Researcher: The site on bacterial GDP-mannose pyrophosphatase is a largely hydrophobic patch of helices and strands with charged residues around its rim. How does a small helical binder cover the greasy middle while suiting the polar edge?

The target sequence is MIQPSELSSGDQVDLNEELSGSERVYDGKLLQVYRDVVRLADGHEEIREVIRHPGAAVVVPYLGGGRVIAVRQYRHPLARVTLEFPAGRLDPEEDPQDCARRELAEETGYTAGRWEILFRMHPAPGYADELLVIYLARDLQEGPNHPDEDEQVLVETVDLDFLVNEFRGGRLTDSKTVAALLYLRAFPETLEP

The starting minibinder, 63 residues long, is SEDKIQTVQMLFDIMQNFAQSMDELAEEDDDEDKEERREERGERTRRFYAAMLEMALDILEDQ

Predicted complex (target, then binder):
Amino acid sequence: MIQPSELSSGDQVDLNEELSGSERVYDGKLLQVYRDVVRLADGHEEIREVIRHPGAAVVVPYLGGGRVIAVRQYRHPLARVTLEFPAGRLDPEEDPQDCARRELAEETGYTAGRWEILFRMHPAPGYADELLVIYLARDLQEGPNHPDEDEQVLVETVDLDFLVNEFRGGRLTDSKTVAALLYLRAFPETLEP
Amino acid sequence: SEDKIQTVQMLFDIMQNFAQSMDELAEEDDDEDKEERREERGERTRRFYAAMLEMALDILEDQ
């Protein structure tokens, strides 16, 4: 019979980490940054820098015929304009689908009659707990208040094939938009009526 | 080229994220249809990986 001490040698791998301490070191307008101290399985401690995030909804607004609504917006961290699917952060205690409806209307002026979750993703789990819920929106209707008074976001109708070519060419690098695009490429039946 | 390599790396990151999402859904299963839903998730994951690998090859072949 093997003694417990003989089984506790360093040939076992436990990937879990135990939280030993946590301090919020930055309380910003967007980012809540924590400095955590964790204990690894071998007993030594390490520092983990963690961003806590309320989560977000992403919307693929599908017009049919392989065409979608996308938005152009300036992304200061990239110092350039990007082309992205509409998205926004959850308000406190907001249901993700309610967030998706709100963000679609606010950014594009569209509403939708049909909604479906495609998938969920953590875009940066190495340092953030941000969770994105990705929706397909159909039966789109353009609202009476077109969002052209929102000068920070430009609304475009584009082909999904165009977006795929922008990704293949290295010009489309927004992770949530690419992930949604590639999901629809892998499961084209999703877009069937 | 470096742009092609970065694009393919992004595909791999997305594949890993997708697999993790499927594992999280498995933790929510607790009923008598658990094995059927596990097989369905496995099939969808394999389809996704196959599509992503095809895209990666197309990118590397300068398609």
């Amino acid at each position: 019979m093997i003694q417990p001490s003989e089984l506790s040698s360093g040939d076992q791998v436990d990937l879990n980490e135990e939280l030993s301490g946590s301090e919020r070191v930055y309380d910003g307008k967007l980012l809540q940054v924590y400095r955590d101290v964790v204990r690894l399985a071998d007993g030594h401690e390490e520092i983990r820098e963690v961003i806590r995030h309320p989560g977000a909804a992403v919307v693929v607004p599908y017009l049919g015929g392989g065409r979608v609504i996308a938005v152009r917006q300036y992304r200061h961290p990239l110092a350039r304009v990007t082309l992205e699917f509409p998205a926004g952060r959850l308000d406190p205690e907001e249901d993700p689908q309610d967030c998706a409806r709100r963000e679609l209307a606010e950014e594009t002026g569209y509403t939708a009659g049909r909604w479906e979750i495609l998938f969920r993703m953590h875009p940066a789990p190495g340092y953030a707990d941000e969770l994105l819920v990705i929706y397909l929106a159909r039966d789109l209707q353009e609202g009476p208040n077109h969002p052209d008074e929102d000068e920070q976001v430009l609304v475009e109708t584009v082909d999904l094939d165009f977006l795929v070519n922008e990704f293949r060419g290295g010009r489309l690098t927004d992770s949530k938009t690419v992930a949604a695009l590639l999901y629809l490429r892998a499961f084209p039946e999703t877009l069937e009526p | 080229s470096e742009d092609k390599i970065q694009t393919v790396q992004m595909l791999f990151d997305i594949m890993q994220n997708f697999a993790q999402s499927m594992d999280e859904l498995a933790e929510e299963d607790d009923d008598e249809d658990k094995e059927e839903r596990r097989e369905e998730r496995g099939e969808r994951t394999r389809r996704f990986y196959a599509a992503m690998l095809e895209m990666a090859l197309d990118i590397l072949e300068d398609q």

Modeller: The structures and binding effects here are all computed estimates, and none has been tested experimentally. The binder lays two helices across the site. From the first, Met10, Leu11, Ile14 and Phe18 cover a surface that includes the target's Phe167, Val178, Leu182 and Tyr183. From the second, Phe48, Met52 and Met55 add packing, while Arg44, Arg47 and Asp58 make polar contacts. Each step is compared with the incumbent, the best design so far.

Researcher: Take the binder's Met10 to Ile and Glu24 to Asn, both in the first helix.

Modeller: The pair is predicted to diminish binding. Met10 reaches the target's Phe167, Thr173, Ser175 and Val178, whereas the shorter, branched Ile keeps only Phe167. Asn24 also gives up the hydrogen bond from Glu24 to the target's His122. Either loss could contribute, and the starting design remains the incumbent.

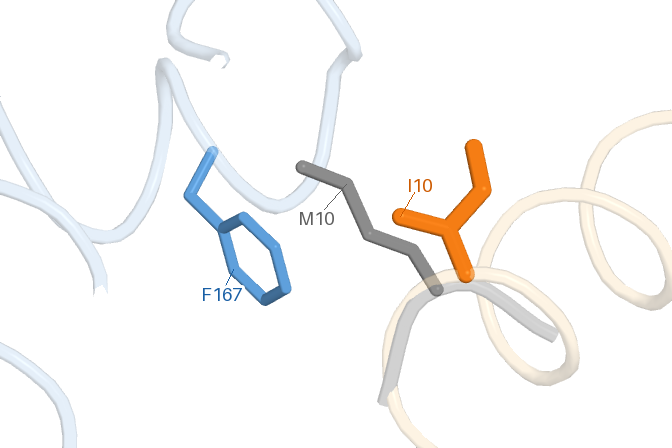
Met10 to Ile near the target's Phe167, with the old binder laid onto the new pose, the old side chain gray, the new one orange and target residues blue. Dashes in these pictures mark polar contacts in a single prediction; the discussion ignores those that don't recur across predictions.

Researcher: What about Glu24 to Ile alone?

Modeller: Predicted binding is essentially unchanged, so the incumbent stays. Ile cannot hydrogen bond to the target's His122 and only grazes it. Elsewhere, the binder's Asp58 loses its salt bridge to the target's Arg168. Neither link seems essential in this design.

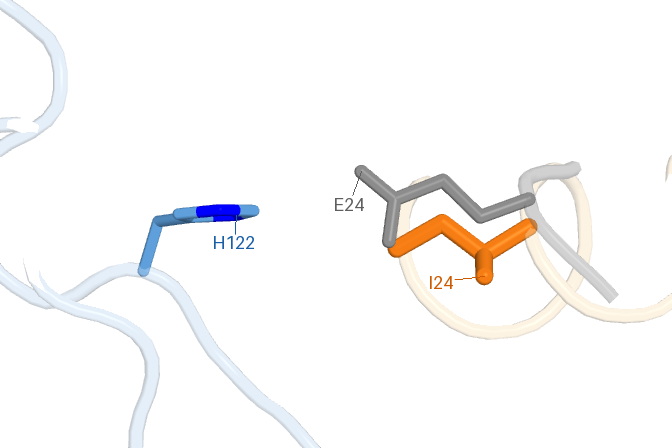
Glu24 to Ile beside the target's His122.

Researcher: And Phe18 to Tyr in the first helix, with Arg47 to Lys in the second?

Modeller: No appreciable change in binding is expected, and neither is kept. Tyr18 retains the packing on the target's Tyr183 and adds Phe119. Lys47 still lies against the target's Phe187 and pairs with Glu189, but lacks the hydrogen bond Arg makes to the Ala186 backbone. A gain may offset a loss, or both may be minor.

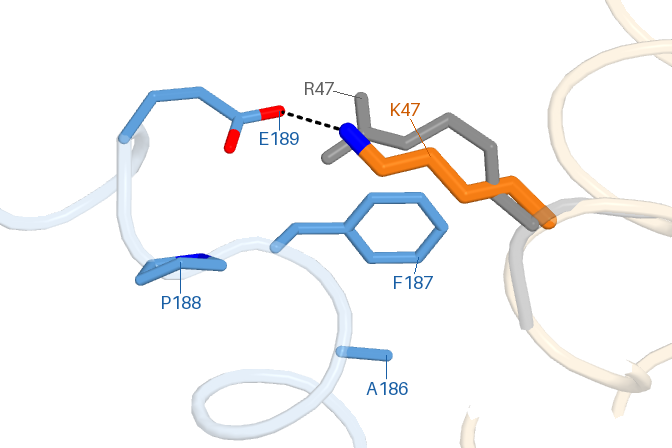
Arg47 to Lys with the target's Ala186, Phe187, Pro188 and Glu189.

Researcher: How does Leu11 to Phe fare with Arg44 to Trp?

Modeller: Together they are predicted to diminish binding sharply, and both are discarded. In the incumbent, Leu11 rests on the target's Phe167 and Leu182, while Arg44 hydrogen bonds to Tyr183 and packs on Phe187. The variant has no reliable placement on the target. Either bulky ring might obstruct the fit, but this step cannot say which.

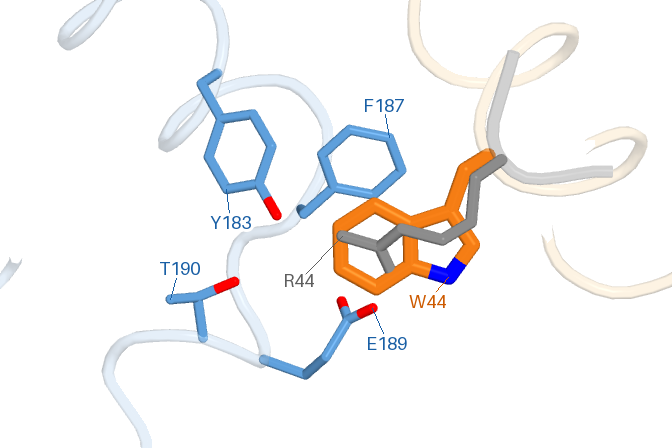
Arg44 to Trp with the target's Tyr183, Phe187, Glu189 and Thr190.

Researcher: Suppose the only replacement is Arg44 to Lys.

Modeller: That is predicted to boost binding, and it becomes the incumbent. Lys keeps the hydrogen bond to the target's Tyr183 and the contact with Phe187, and also packs against Tyr183. Its slim, flexible chain may settle more easily along these rings while its amino group serves the polar contact.

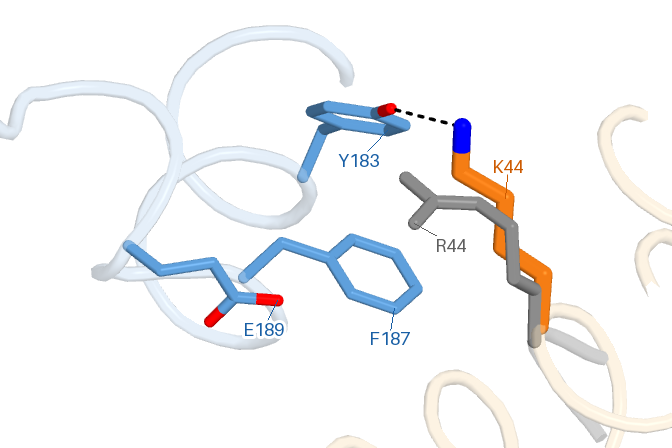
Arg44 to Lys with the target's Tyr183, Phe187 and Glu189.

Researcher: What happens with Glu24 to Gln?

Modeller: Modelled binding holds level, and Glu stays. Gln has similar length but no charge, and trades the hydrogen bond to the target's His122 for no lasting contact. As with Ile, losing that bond costs little, which hints that Met10 to Ile was the greater burden in the first step.

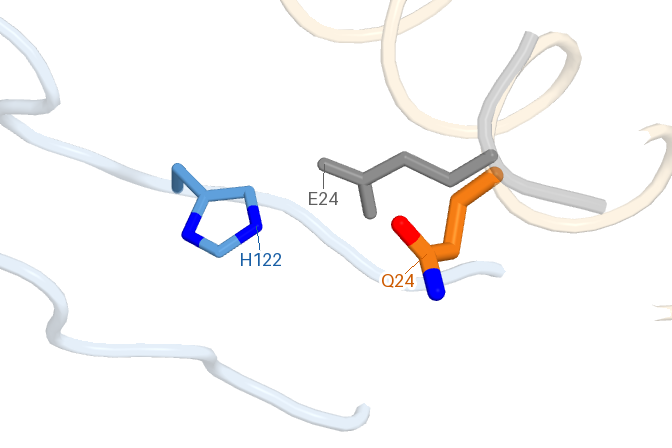
Glu24 to Gln beside the target's His122.

Researcher: And Leu11 to Phe by itself?

Modeller: It is predicted to diminish binding severely, so Leu stays. The variant cannot be placed with confidence. Leu11 sits by the target's Phe167 and Leu182, and I infer that a rigid aromatic ring is too large for that space. This replacement could account for the earlier paired result, leaving Trp44 unjudged.

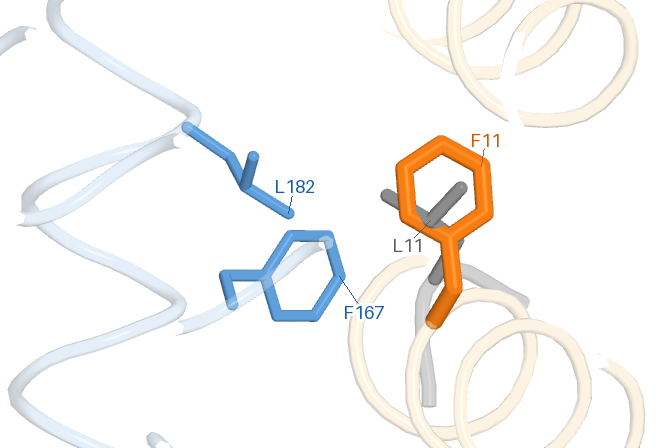
Leu11 to Phe with the target's Phe167 and Leu182.

Researcher: What does Arg47 to Asn do?

Modeller: The prediction is greatly diminished binding, and the incumbent stands. Arg47 bonds to the target's Ala186 backbone, lies on Phe187 and forms a salt bridge with Glu189. With Asn, no dependable pose emerges. Since Lys was tolerated alongside Tyr18, length and positive charge are probably what matter, and Asn has neither.

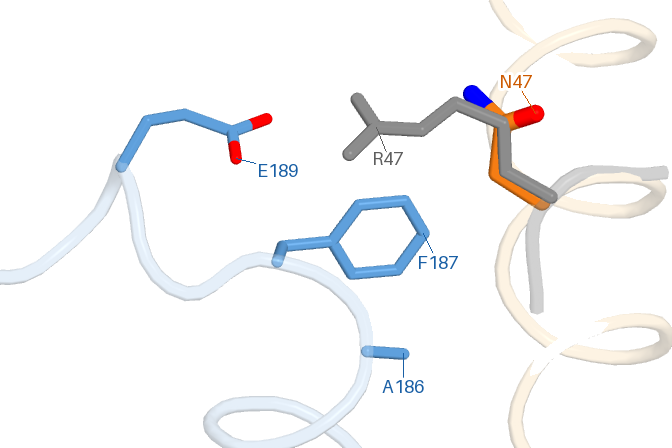
Arg47 to Asn near the target's Ala186, Phe187 and Glu189, with the variant laid onto the earlier design's pose.

Researcher: Further along the second helix, consider Met55 to Phe and Asp58 to Glu.

Modeller: This combination is predicted to boost binding, and both enter the incumbent. Phe55 keeps Met's contacts with the target's Phe167, Leu182 and Arg185 and adds Arg168. Asp58 by now only brushes Arg168, but the longer Glu forms salt bridges with both arginines. The binder's Ile59 loses its packing on Arg168. Broader coverage and better reach to the charges are both plausible causes, and I cannot divide the credit.

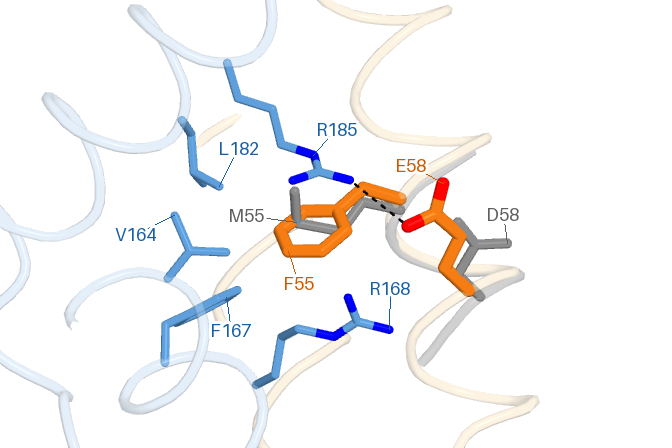
Met55 to Phe and Asp58 to Glu with the target's Val164, Phe167, Arg168, Leu182 and Arg185.

Researcher: What of Met10 to Leu with Phe48 to Thr?

Modeller: Expect these to diminish binding heavily; neither goes forward. Met10 spans the target's Phe167, Thr173, Ser175 and Val178, and Phe48 covers Leu182, Ala186 and Phe187. The variant's position is too uncertain to read contacts from. Small, polar Thr could leave a hydrophobic gap and Leu may lack Met's reach, but their effects are not separated.

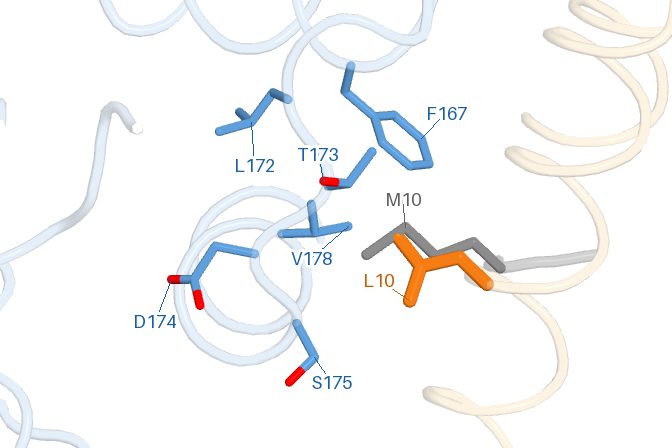
Met10 to Leu with the target's Phe167, Leu172, Thr173, Asp174, Ser175 and Val178.

Researcher: Near the start of the first helix, how about Thr7 to Glu?

Modeller: Glu is predicted to diminish binding, so Thr remains. Thr7 packs on the target's Phe167, whereas Glu lies against Arg168 without forming a salt bridge. Elsewhere, the binder's Leu11 gains contact with the target's Leu182 as Phe48 loses it, and the binder's Asp62 meets Arg168. A long, charged side chain seems a poor partner for the Phe167 surface.

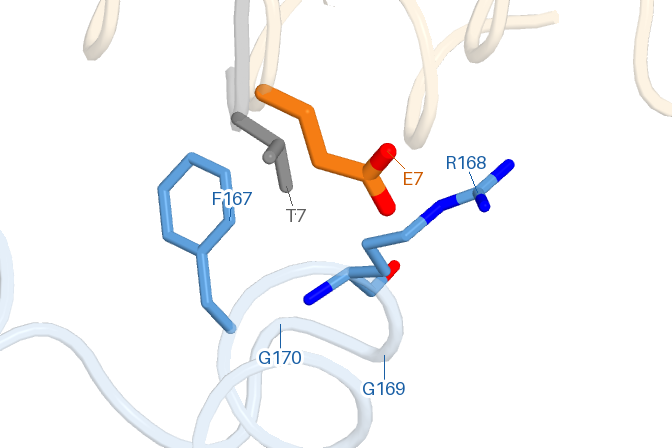
Thr7 to Glu with the target's Phe167, Arg168, Gly169 and Gly170.

Researcher: And Asn17 to Glu, midway along that helix?

Modeller: It leaves predicted binding about where it is, and is not adopted. Asn17 rests on the target's Met121, which Glu hardly reaches, while the binder's Leu25 picks up contact with the target's Arg120. The added charge finds no evident partner.

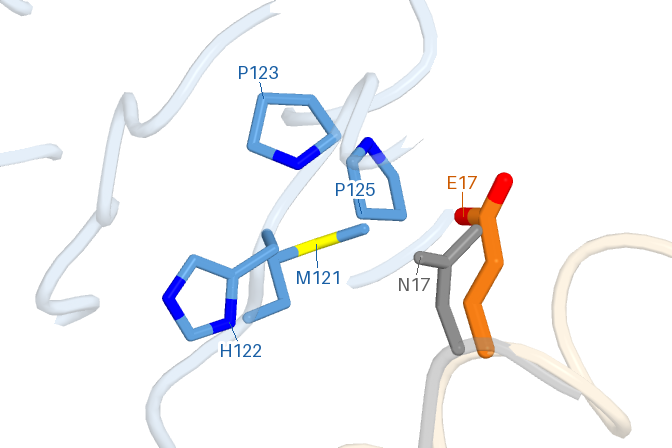
Asn17 to Glu with the target's Met121, His122, Pro123 and Pro125.

Researcher: Now take Leu11 to Ile with Asn17 to Leu.

Modeller: These are predicted to boost binding, giving a new incumbent. Ile11 touches the target's Phe167 and Leu17 touches Met121, just as their predecessors do, so the contacts alone do not explain the gain. Leu may suit the nonpolar Met121 better than an amide does, and it favors helices more than Asn, but Ile11 could contribute too.

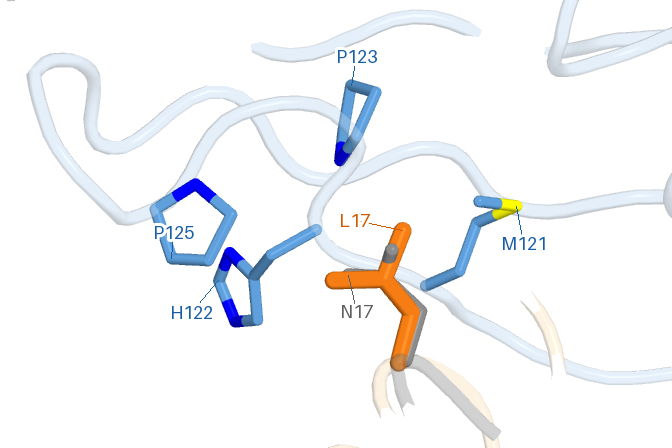
Asn17 to Leu with the target's Met121, His122, Pro123 and Pro125.

Researcher: What follows from Asp3 to Glu and Thr7 to Ala?

Modeller: Binding is predicted to stay much the same, and the incumbent is retained. Asp3 has no stable contact, while Glu3 reaches the target's Gly169 and Gly170. Ala7 still packs on the target's Phe167, and the binder's Ile11 gains Leu182. A small side chain appears sufficient at position 7, with no evident need for Thr's hydroxyl.

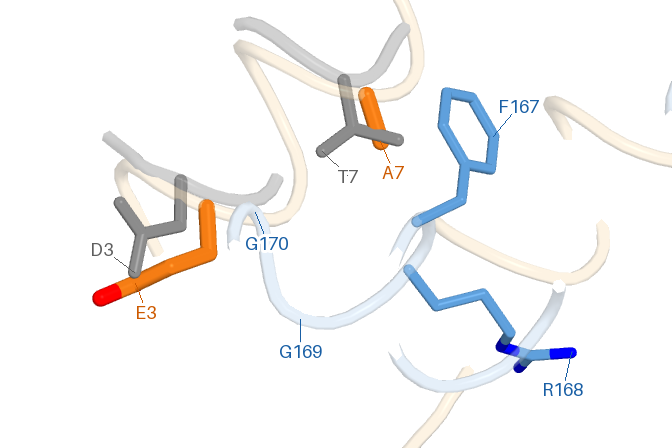
Thr7 to Ala and Asp3 to Glu with the target's Phe167, Arg168, Gly169 and Gly170.

Researcher: What if Lys44 goes back to Arg?

Modeller: The computed effect on binding is negligible, so Lys stays. Arg keeps the hydrogen bond to the target's Tyr183 and the contact with Phe187, but no longer packs on Tyr183. The earlier advantage of Lys does not reappear, so it may depend on the rest of the interface.

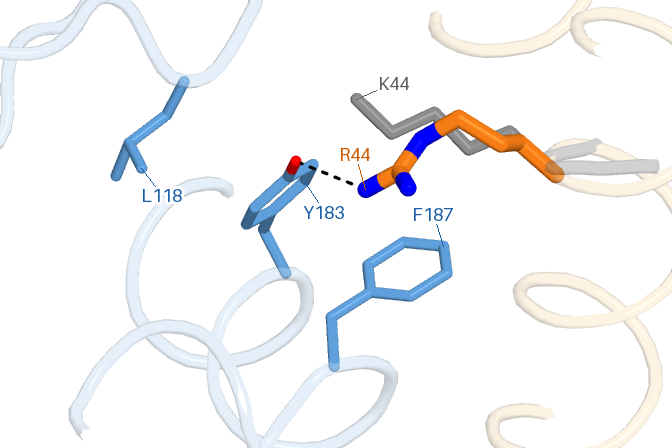
Lys44 to Arg with the target's Leu118, Tyr183 and Phe187.

Researcher: And Met52 to Ile with Phe55 to His?

Modeller: They are predicted to diminish binding drastically, and both are dropped. Met52 packs on the target's Leu182, and Phe55 covers Phe167, Arg168, Leu182 and Arg185. No trustworthy arrangement is found for the variant. His is more polar than Phe, and Ile branches close to the backbone, so either might disturb the packing around Leu182.

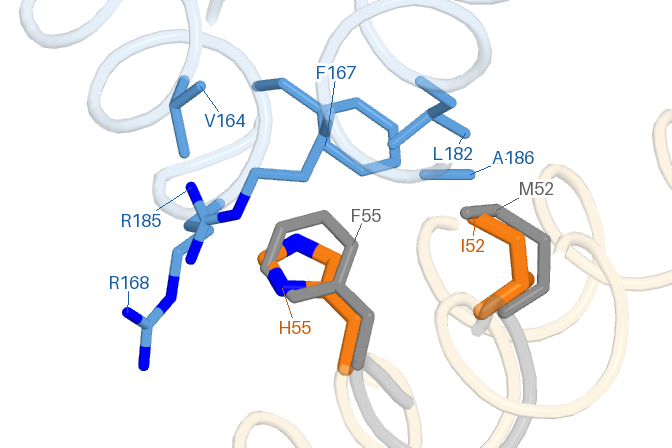
Phe55 to His and Met52 to Ile with the target's Val164, Phe167, Arg168, Leu182, Arg185 and Ala186.

Researcher: Which design is best overall?

Modeller: The one carrying Leu11 to Ile, Asn17 to Leu, Arg44 to Lys, Met55 to Phe and Asp58 to Glu. Its interface is modelled with confidence, and it is predicted to bind far better than the start.

Its sequence is SEDKIQTVQMIFDIMQLFAQSMDELAEEDDDEDKEERREERGEKTRRFYAAMLEFALEILEDQ

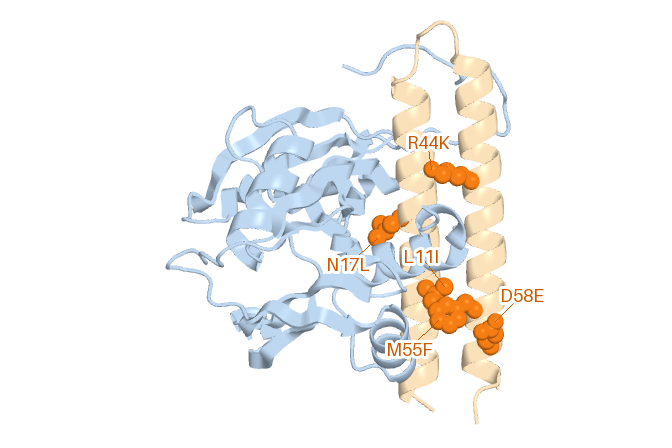
The final complex, with the target pale blue, the binder pale orange and side chains that differ from the start as orange spheres.

Researcher: So what does this target want from a binder?

Modeller: The predictions favor a close-fitting hydrophobic center. Binder Met10, an aliphatic residue at 11, and Ile14 cover the target's Phe167, Val178 and Leu182, with a small residue at 7 beside Phe167. Binder Phe18, Phe48, Met52 and Phe55 extend that cover across the target's Tyr183, Ala186, Phe187 and Leu182, and Leu17 meets Met121.

At the rim, they favor long polar side chains: Lys or Arg at binder position 44 for the target's Tyr183, a positive charge at 47 for Glu189, and Glu58 for Arg168 and Arg185. Support for Ile11, Leu17, Phe55 and Glu58 comes from paired replacements. Binder position 24 appears permissive.

The predictions argue against Phe at 11, Asn at 47 and Glu at 7. With less certainty about the individual culprit, they also disfavor branched substitutes for Met10 or Met52 and smaller, more polar substitutes for Phe48 or Phe55.